Scientist: The target is the lasso peptide biosynthesis B2 protein from Cyanobacteriota.

Target sequence: MKKWLKFWKLSSANRARIVLSILSLGAIKLGLKFLPFRILKKSISGVYFPVLKQKPSSSIGEIIWAIDRVSPYLKVKCLARALAADFLLRHQGYSTQLRIGVAKDENGTLTAHAWLESEGQIAIGRVPNLSNYTALPNLKI

Starting minibinder: MDFKPEDVDLKFEDEDFLDKYIDIFIENFKQHYSEEYKEVYKKYGNDKEKIAKVYLLFLLLKNQ

A model of the two together, with the target as the first chain:
């Protein structure tokens, strides 16, 4: 339906989460396209904007909700989503670990997937066939 | 897909893991994406570690 009209009916907190998701995912999408990955990841890990610390703090679920609403419009998928979640969750004080795994598809071609773990659980990037992926160990971001 | 090998510079902190899988990644790259492999090989030559890292990032971006 008219998704622009639905935006204005959100609570002010959820509108802010949506705006932050647009900015984070957009910046990360552009960074993935134009920057070496190490520079982008270093920026995500090393940059802190105090204004992004929400009061009261957003839950993991509220942050991921906003990323999930925005992701289709920006056509971003596993890596950009995991990086944006990493950035936003760290700003709320959560611990995070980026994971990358590989699997073979039915044609023998390797596929790769990125997801984010936080507080001992998968925060974003769970897929039905995740158990088919071999996580790349000791990949510290 | 706009493949730009010089823009893909992955640094993983687990060098032991990448050493174990470099040949697997290279052979898969050659077999399934031979044209893209040729482009990356022109740029990086015998640097198998860098080619494998490029392939991993390519797969991450393609699996979208």

Colleague: Every structure and effect on binding here is a computed prediction, not a measurement.

Scientist: True or false: D7Q+K11R+L60R would boost the binder's affinity. D7 has no steady contact, K11 rests on target R38, and L60, in helix 3, nestles among target L79, I100, A112, H113 and A114.

Colleague: False; predicted affinity falls sharply, and no reliable pose emerges. Burying charged arginine in that largely nonpolar pocket is the likeliest cause, though it isn't isolated.

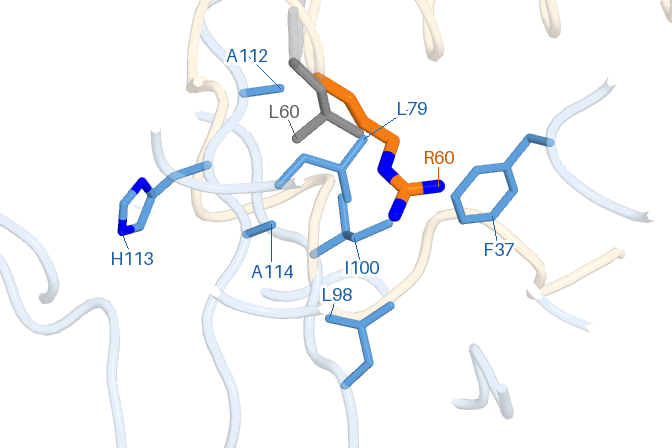
L60R overlaid on the earlier pose near target L79, I100 and A112, with the old side chain gray, the new one orange and target residues blue. Only one of the repeated predictions is pictured each time, with dashes for its possible hydrogen bonds; a bond that most other predictions lack is treated as absent in the text.

Scientist: What's F17Y+Y33L+L56A likely to do to binding? F17 grazes target L136 and P137, Y33 meets target T109, and L56, in helix 3, meets target I100 and L136.

Colleague: Likely diminish it greatly. The binder finds no convincing placement. Alanine may leave a hydrophobic gap, but the other substitutions could contribute.

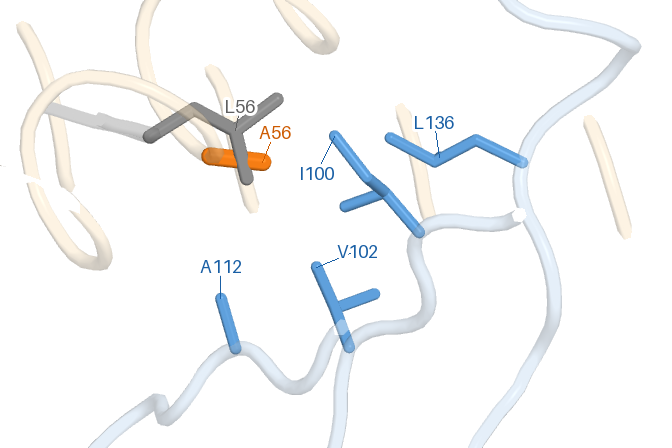
L56A beside target I100, V102, A112 and L136.

Scientist: Does K4G+F17Q+H32D reduce the binder's hold? K4 brushes target K33, F17 grazes target L136 and P137, and H32, in helix 1, hydrogen-bonds to target G108 and T109.

Colleague: Yes, the predicted hold is reduced. D32 only skims target T109 and L110, the pose shifts, and binder N28 and N63 each lose a hydrogen bond. New packing by binder M1 apparently cannot compensate.

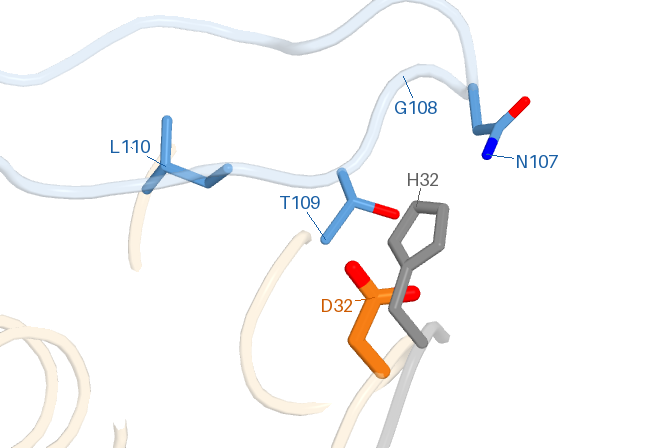
H32D beside target G108, T109 and L110.

Scientist: How would L10N+L61M+N63L change the interaction? L10 has no steady partner, L61 touches target L32, and N63, in the tail, hydrogen-bonds to target A112's backbone.

Colleague: It would be expected to weaken it. M61 still touches target L32 and N10 stays unengaged, but L63 loses contact. Leucine's side chain cannot hydrogen-bond, which probably matters here.

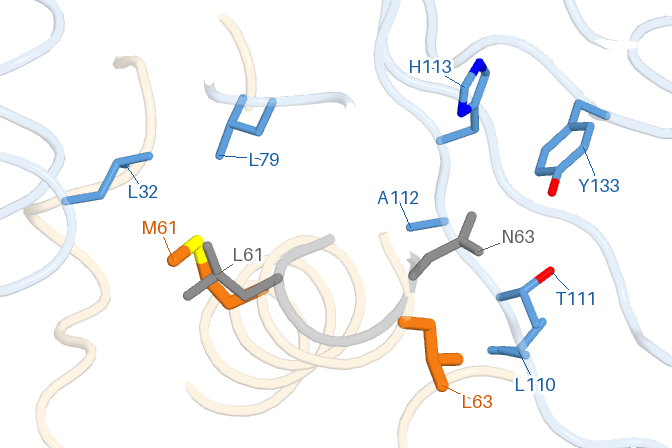
N63L and L61M near target L32, A112 and H113.

Scientist: True or false: D7S+N28Q+Y55A would raise affinity. D7 is unengaged, N28 in helix 1 hydrogen-bonds to the backbone of target G108 and L110, and Y55 skims target T109 and L110.

Colleague: False; computed affinity drops steeply, with no dependable pose. Glutamine's extra carbon may misplace the amide, although removing the tyrosine ring could also hurt.

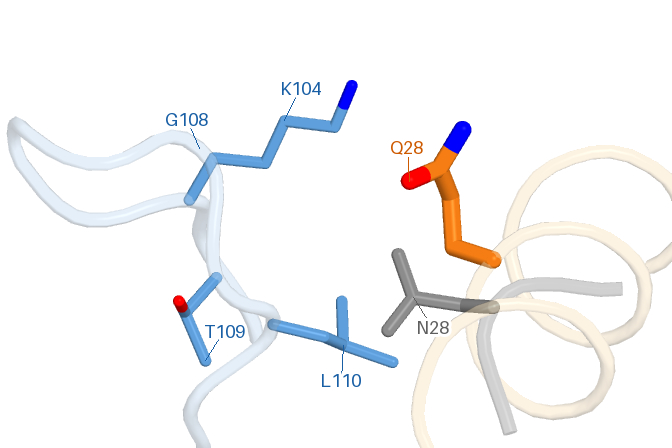
N28Q beside target G108, T109 and L110.

Scientist: What's K11E+Y21W+L56I likely to do? Loop residue K11 rests on target R38, Y21 in helix 1 grazes target T134, and L56 meets target I100 and L136.

Colleague: It's predicted to enhance binding greatly, so this becomes the running best. E11 pairs backbones with target K140, W21 lies against target V102 and T134, and I56 makes only light contacts. Binder D7 also gains a backbone bond to target F37, though binder H32 loses its bond to target G108. The larger ring and better-seated loop may both help.

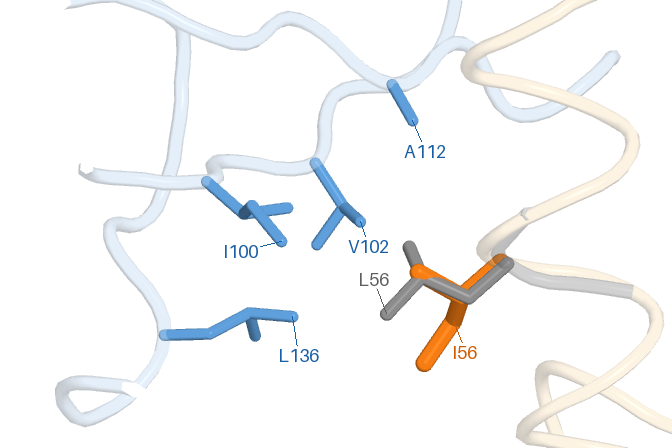
L56I among target I100, V102, A112 and L136.

Scientist: With those carried forward, does D7E+F17L+Y55F loosen the hold? D7 now lies along target L35, P36 and F37, F17 against target L136 and P137, and Y55 against target L110.

Colleague: Yes, the modelled hold is looser. E7 bonds to target F37's backbone but packs against R38 instead, L17 disengages, and F55 only grazes target L110. Thinner packing plausibly explains it.

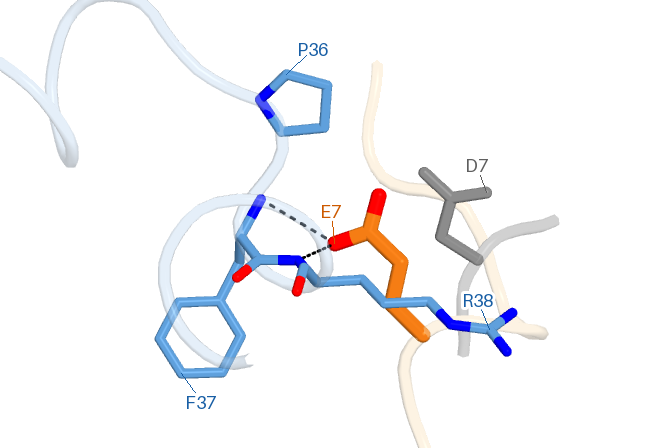
D7E near target P36, F37 and R38, with the old binder overlaid on the new pose.

Scientist: How would F3H+I24V+L61M change the interaction? All three make glancing contacts: F3 with target L32, I24 with target L110, and L61 with target L32, K77 and L79.

Colleague: It would weaken it greatly, by prediction. H3 disengages, V24 still grazes target L110, and M61 settles against target L32. Those small changes hardly explain it, but binder D7 loses its backbone bond and binder F12 leaves target P137, suggesting a loosened loop.

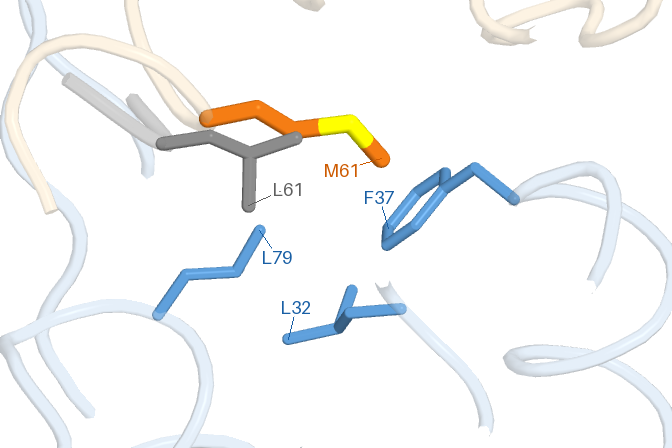
L61M beside target L32, F37 and L79.

Scientist: True or false: L59Q+L61M+K62E, all in helix 3, would boost affinity. L59 sits against target L110 and A112, L61 skims target L32, K77 and L79, and K62 brushes target K77.

Colleague: False; predicted affinity goes far down. Q59 keeps its packing and adds a bond to target L110's backbone, M61 meets target L32, and E62 disengages. The cost may lie elsewhere, since binder D7 loses its grip on the target.

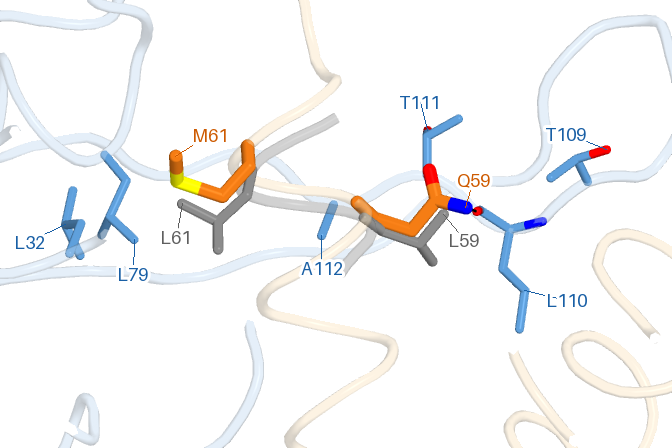
L59Q and L61M near target L32, L110 and A112.

Scientist: What's D7N+F17Y+L18I likely to do to binding? D7 lies along target L35, P36 and F37, F17 covers target L136 and P137, and its helix neighbor L18 has no steady partner.

Colleague: Diminish it, the prediction says. N7 keeps the backbone bond to target F37 and adds one to target K33, while Y17 and I18 both touch target L136 and P137. Position 7 loses packing, but the contacts offer no clear explanation.

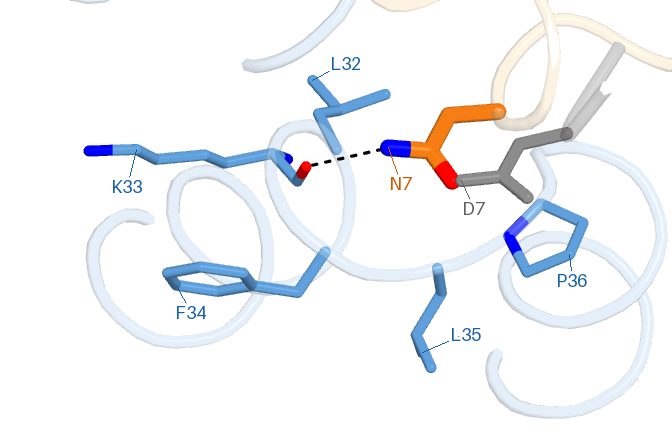
D7N beside target K33, L35 and P36.

Scientist: Does D9Q+I56T+L59K reduce the hold? Loop residue D9 salt-bridges target R38 and bonds to the backbone there, I56 skims target I100, A112 and L136, and L59 meets target L110 and A112.

Colleague: Yes, the predicted hold is much reduced. The binder docks differently, with Q9 and T56 by target L110 and K59 against target T134 and L136. Losing the salt bridge and two hydrophobic side chains probably undermines the earlier arrangement.

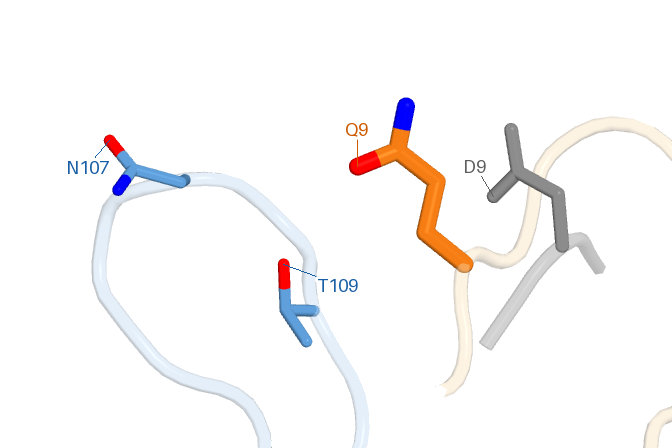
D9Q near target N107 and T109, with the old binder overlaid on the new pose.

Scientist: How would D2Q+E11F+Q64V change the interaction? D2 brushes target K33, E11 pairs backbones with target K140, and terminal Q64 grazes target C78.

Colleague: It would be expected to weaken it substantially. V64 gains a backbone bond to target C78, but Q2 disengages, F11 only skims target I100, and binder D7 and D9 lose contacts. Glutamate may suit this loop better because target K140 is positively charged.

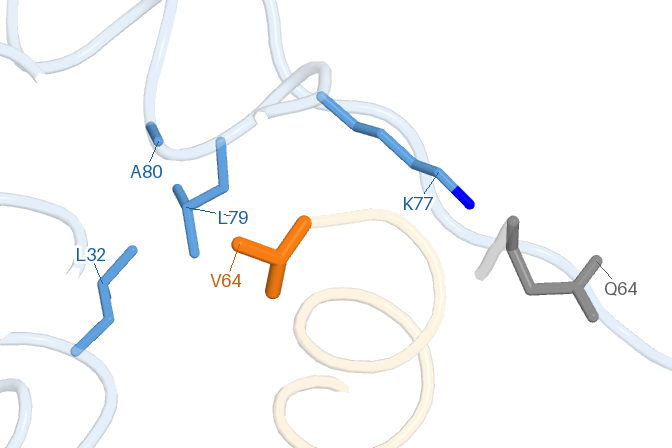
Q64V near target K77, L79 and A80, with the old binder overlaid on the new pose.

Scientist: True or false: L10E+L59F+Q64E would improve affinity. L10 now lies against target F37 and L139, L59 against target L110 and A112, and Q64 grazes target C78.

Colleague: False; computed affinity plunges, leaving no trustworthy pose. A charge between target F37 and L139 is probably unfavorable, and phenylalanine may crowd position 59.

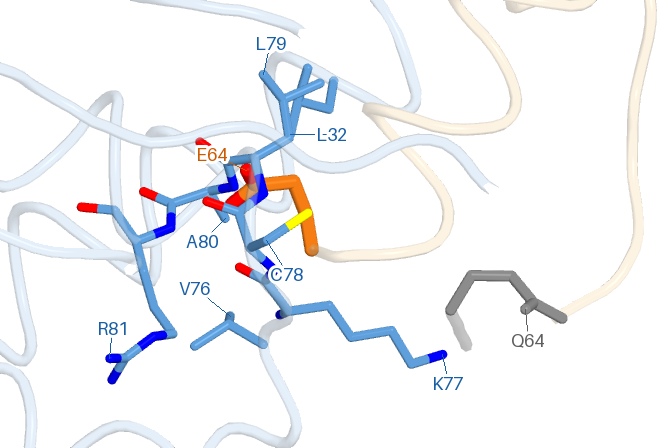
Q64E overlaid on the earlier pose near target K77, C78 and R81.

Scientist: What's E11Y+N28G+Q64F likely to do? E11 pairs with target K140, N28 bonds to the backbone of target G108 and L110, and Q64 brushes target C78.

Colleague: Likely diminish binding severely, as no reliable placement is predicted. Glycine removes the bonding amide and may destabilize helix 1, though either new ring could share the blame.

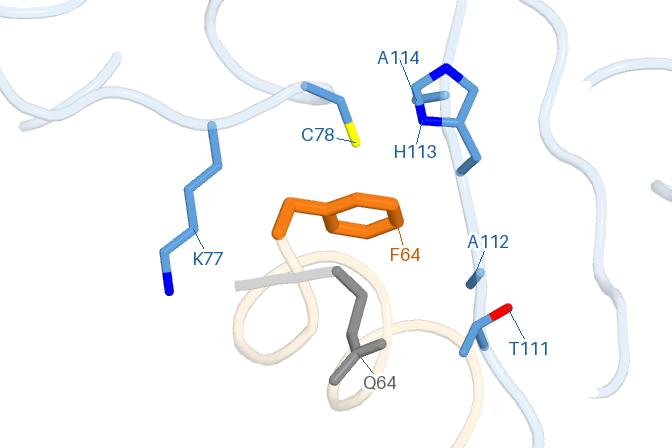
Q64F near target K77, C78 and H113.

Scientist: Does D7E+D9S+L60M weaken the hold? D7 lies along target L35, P36 and F37, D9 salt-bridges target R38, and L60 fills the pocket around target L79 and I100.

Colleague: Yes, the modelled hold is far weaker. M60 keeps the same pocket partners, but E7 only grazes target R38 and S9 disengages. That points more to the loop than to the pocket.

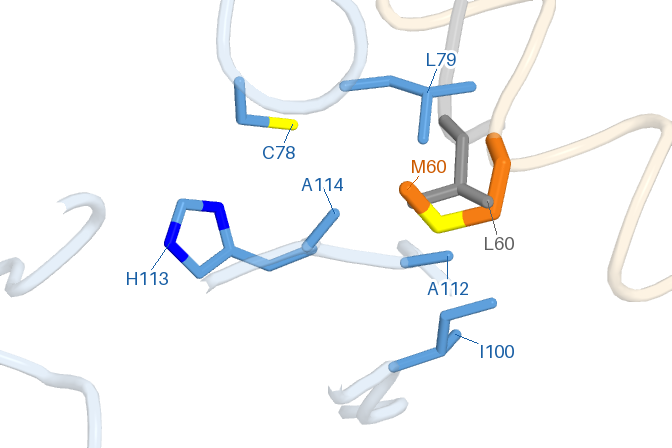
L60M among target L79, I100, A112, H113 and A114.

Scientist: How would D7A+E11M+F17L change the interaction? D7 and E11 pair backbones with target F37 and K140 respectively, and F17 covers target L136 and P137.

Colleague: The prediction is a large weakening. A7 keeps its backbone bond, but M11 switches to target F37, L17 disengages, and binder L10 and F12 lose packing. The loop seems to peel away from the target's C-terminal stretch.

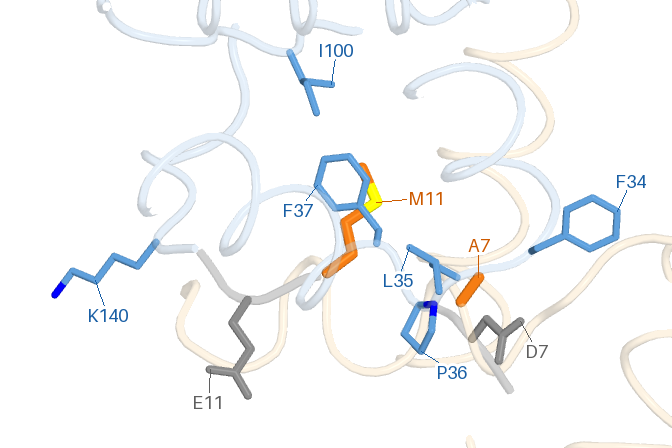
D7A and E11M near target P36, F37 and K140.

Scientist: True or false: D7N+I22A+L57Y would boost affinity. D7 lies along target L35, P36 and F37, I22 in helix 1 has no steady partner, and L57 in helix 3 grazes target L79.

Colleague: True, predicted affinity goes up, making this the running best. Y57 lies against target L32 and F37 and hydrogen-bonds to L32's backbone. N7 keeps the old contacts and adds a bond to target F34's backbone, while A22 stays unengaged. Tyrosine's ring and hydroxyl plausibly help, especially as D7N also appears in a losing variant, but no substitution is isolated.

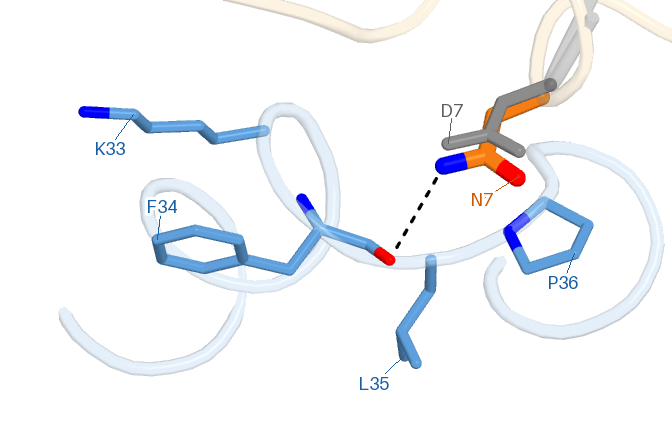
D7N beside target F34, L35 and P36.

Scientist: Building on that, what's D14N+L60M+N63K likely to do? Loop residue D14 touches target P137, L60 fills its pocket, and N63 hydrogen-bonds to target C78, A112 and H113.

Colleague: It's expected to diminish binding greatly. The pose changes: N14 bonds to target A112, M60 moves to target A103, K104 and L110, and K63 disengages. Since methionine stays in the pocket in an earlier variant, losing N63's bonds may be the larger problem.

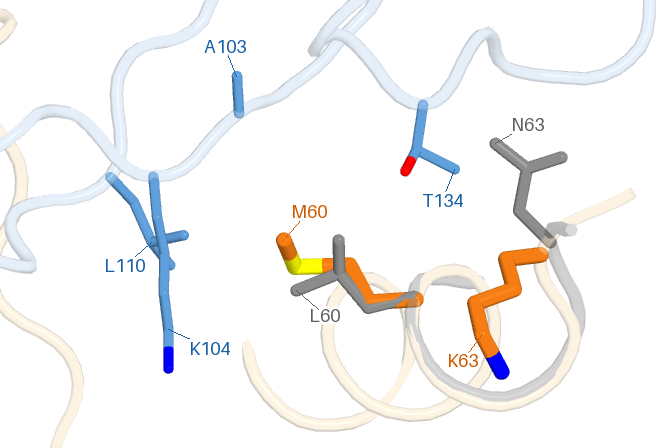
L60M and N63K near target A103, K104 and L110, with the old binder overlaid on the new pose.

Scientist: Which design is best overall?

Colleague: The one carrying D7N+K11E+Y21W+I22A+L56I+L57Y. Its interface is confidently modelled, and it is predicted to bind far better than the start.

Final sequence: MDFKPENVDLEFEDEDFLDKWADIFIENFKQHYSEEYKEVYKKYGNDKEKIAKVYIYFLLLKNQ

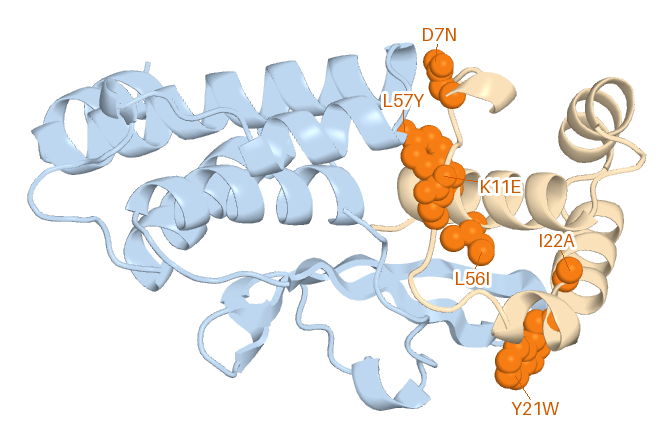
The final complex, with the target pale blue, the binder pale orange and side chains that differ from the start as orange spheres.

Scientist: What does this target want from a binder?

Colleague: The predictions favor an extended loop whose backbone pairs with target F37, N138 and K140. That loop does best with asparagine or aspartate at 7, aspartate at 9 facing target R38, and glutamate at 11. Hydrophobic binder L10, F12 and F17 cover target F37, L136, P137 and L139.

In helix 1, they favor aromatic W21 and F25, with N28 and H32 hydrogen-bonding to the target's G108 to L110 stretch. In helix 3, they favor a hydrophobic residue at 56, tyrosine at 57 against target L32 and F37, leucine at 59 against target L110, and leucine at 60 in the pocket by target L79 and I100. Binder N63 secures the tail with hydrogen bonds.

They disfavor variants that put charge at 10, 59 or 60, replace the asparagines at 28 or 63, remove the ring at 17, or lose the acids at 9 or 11. Because the substitutions come in groups, each single-position preference remains an inference.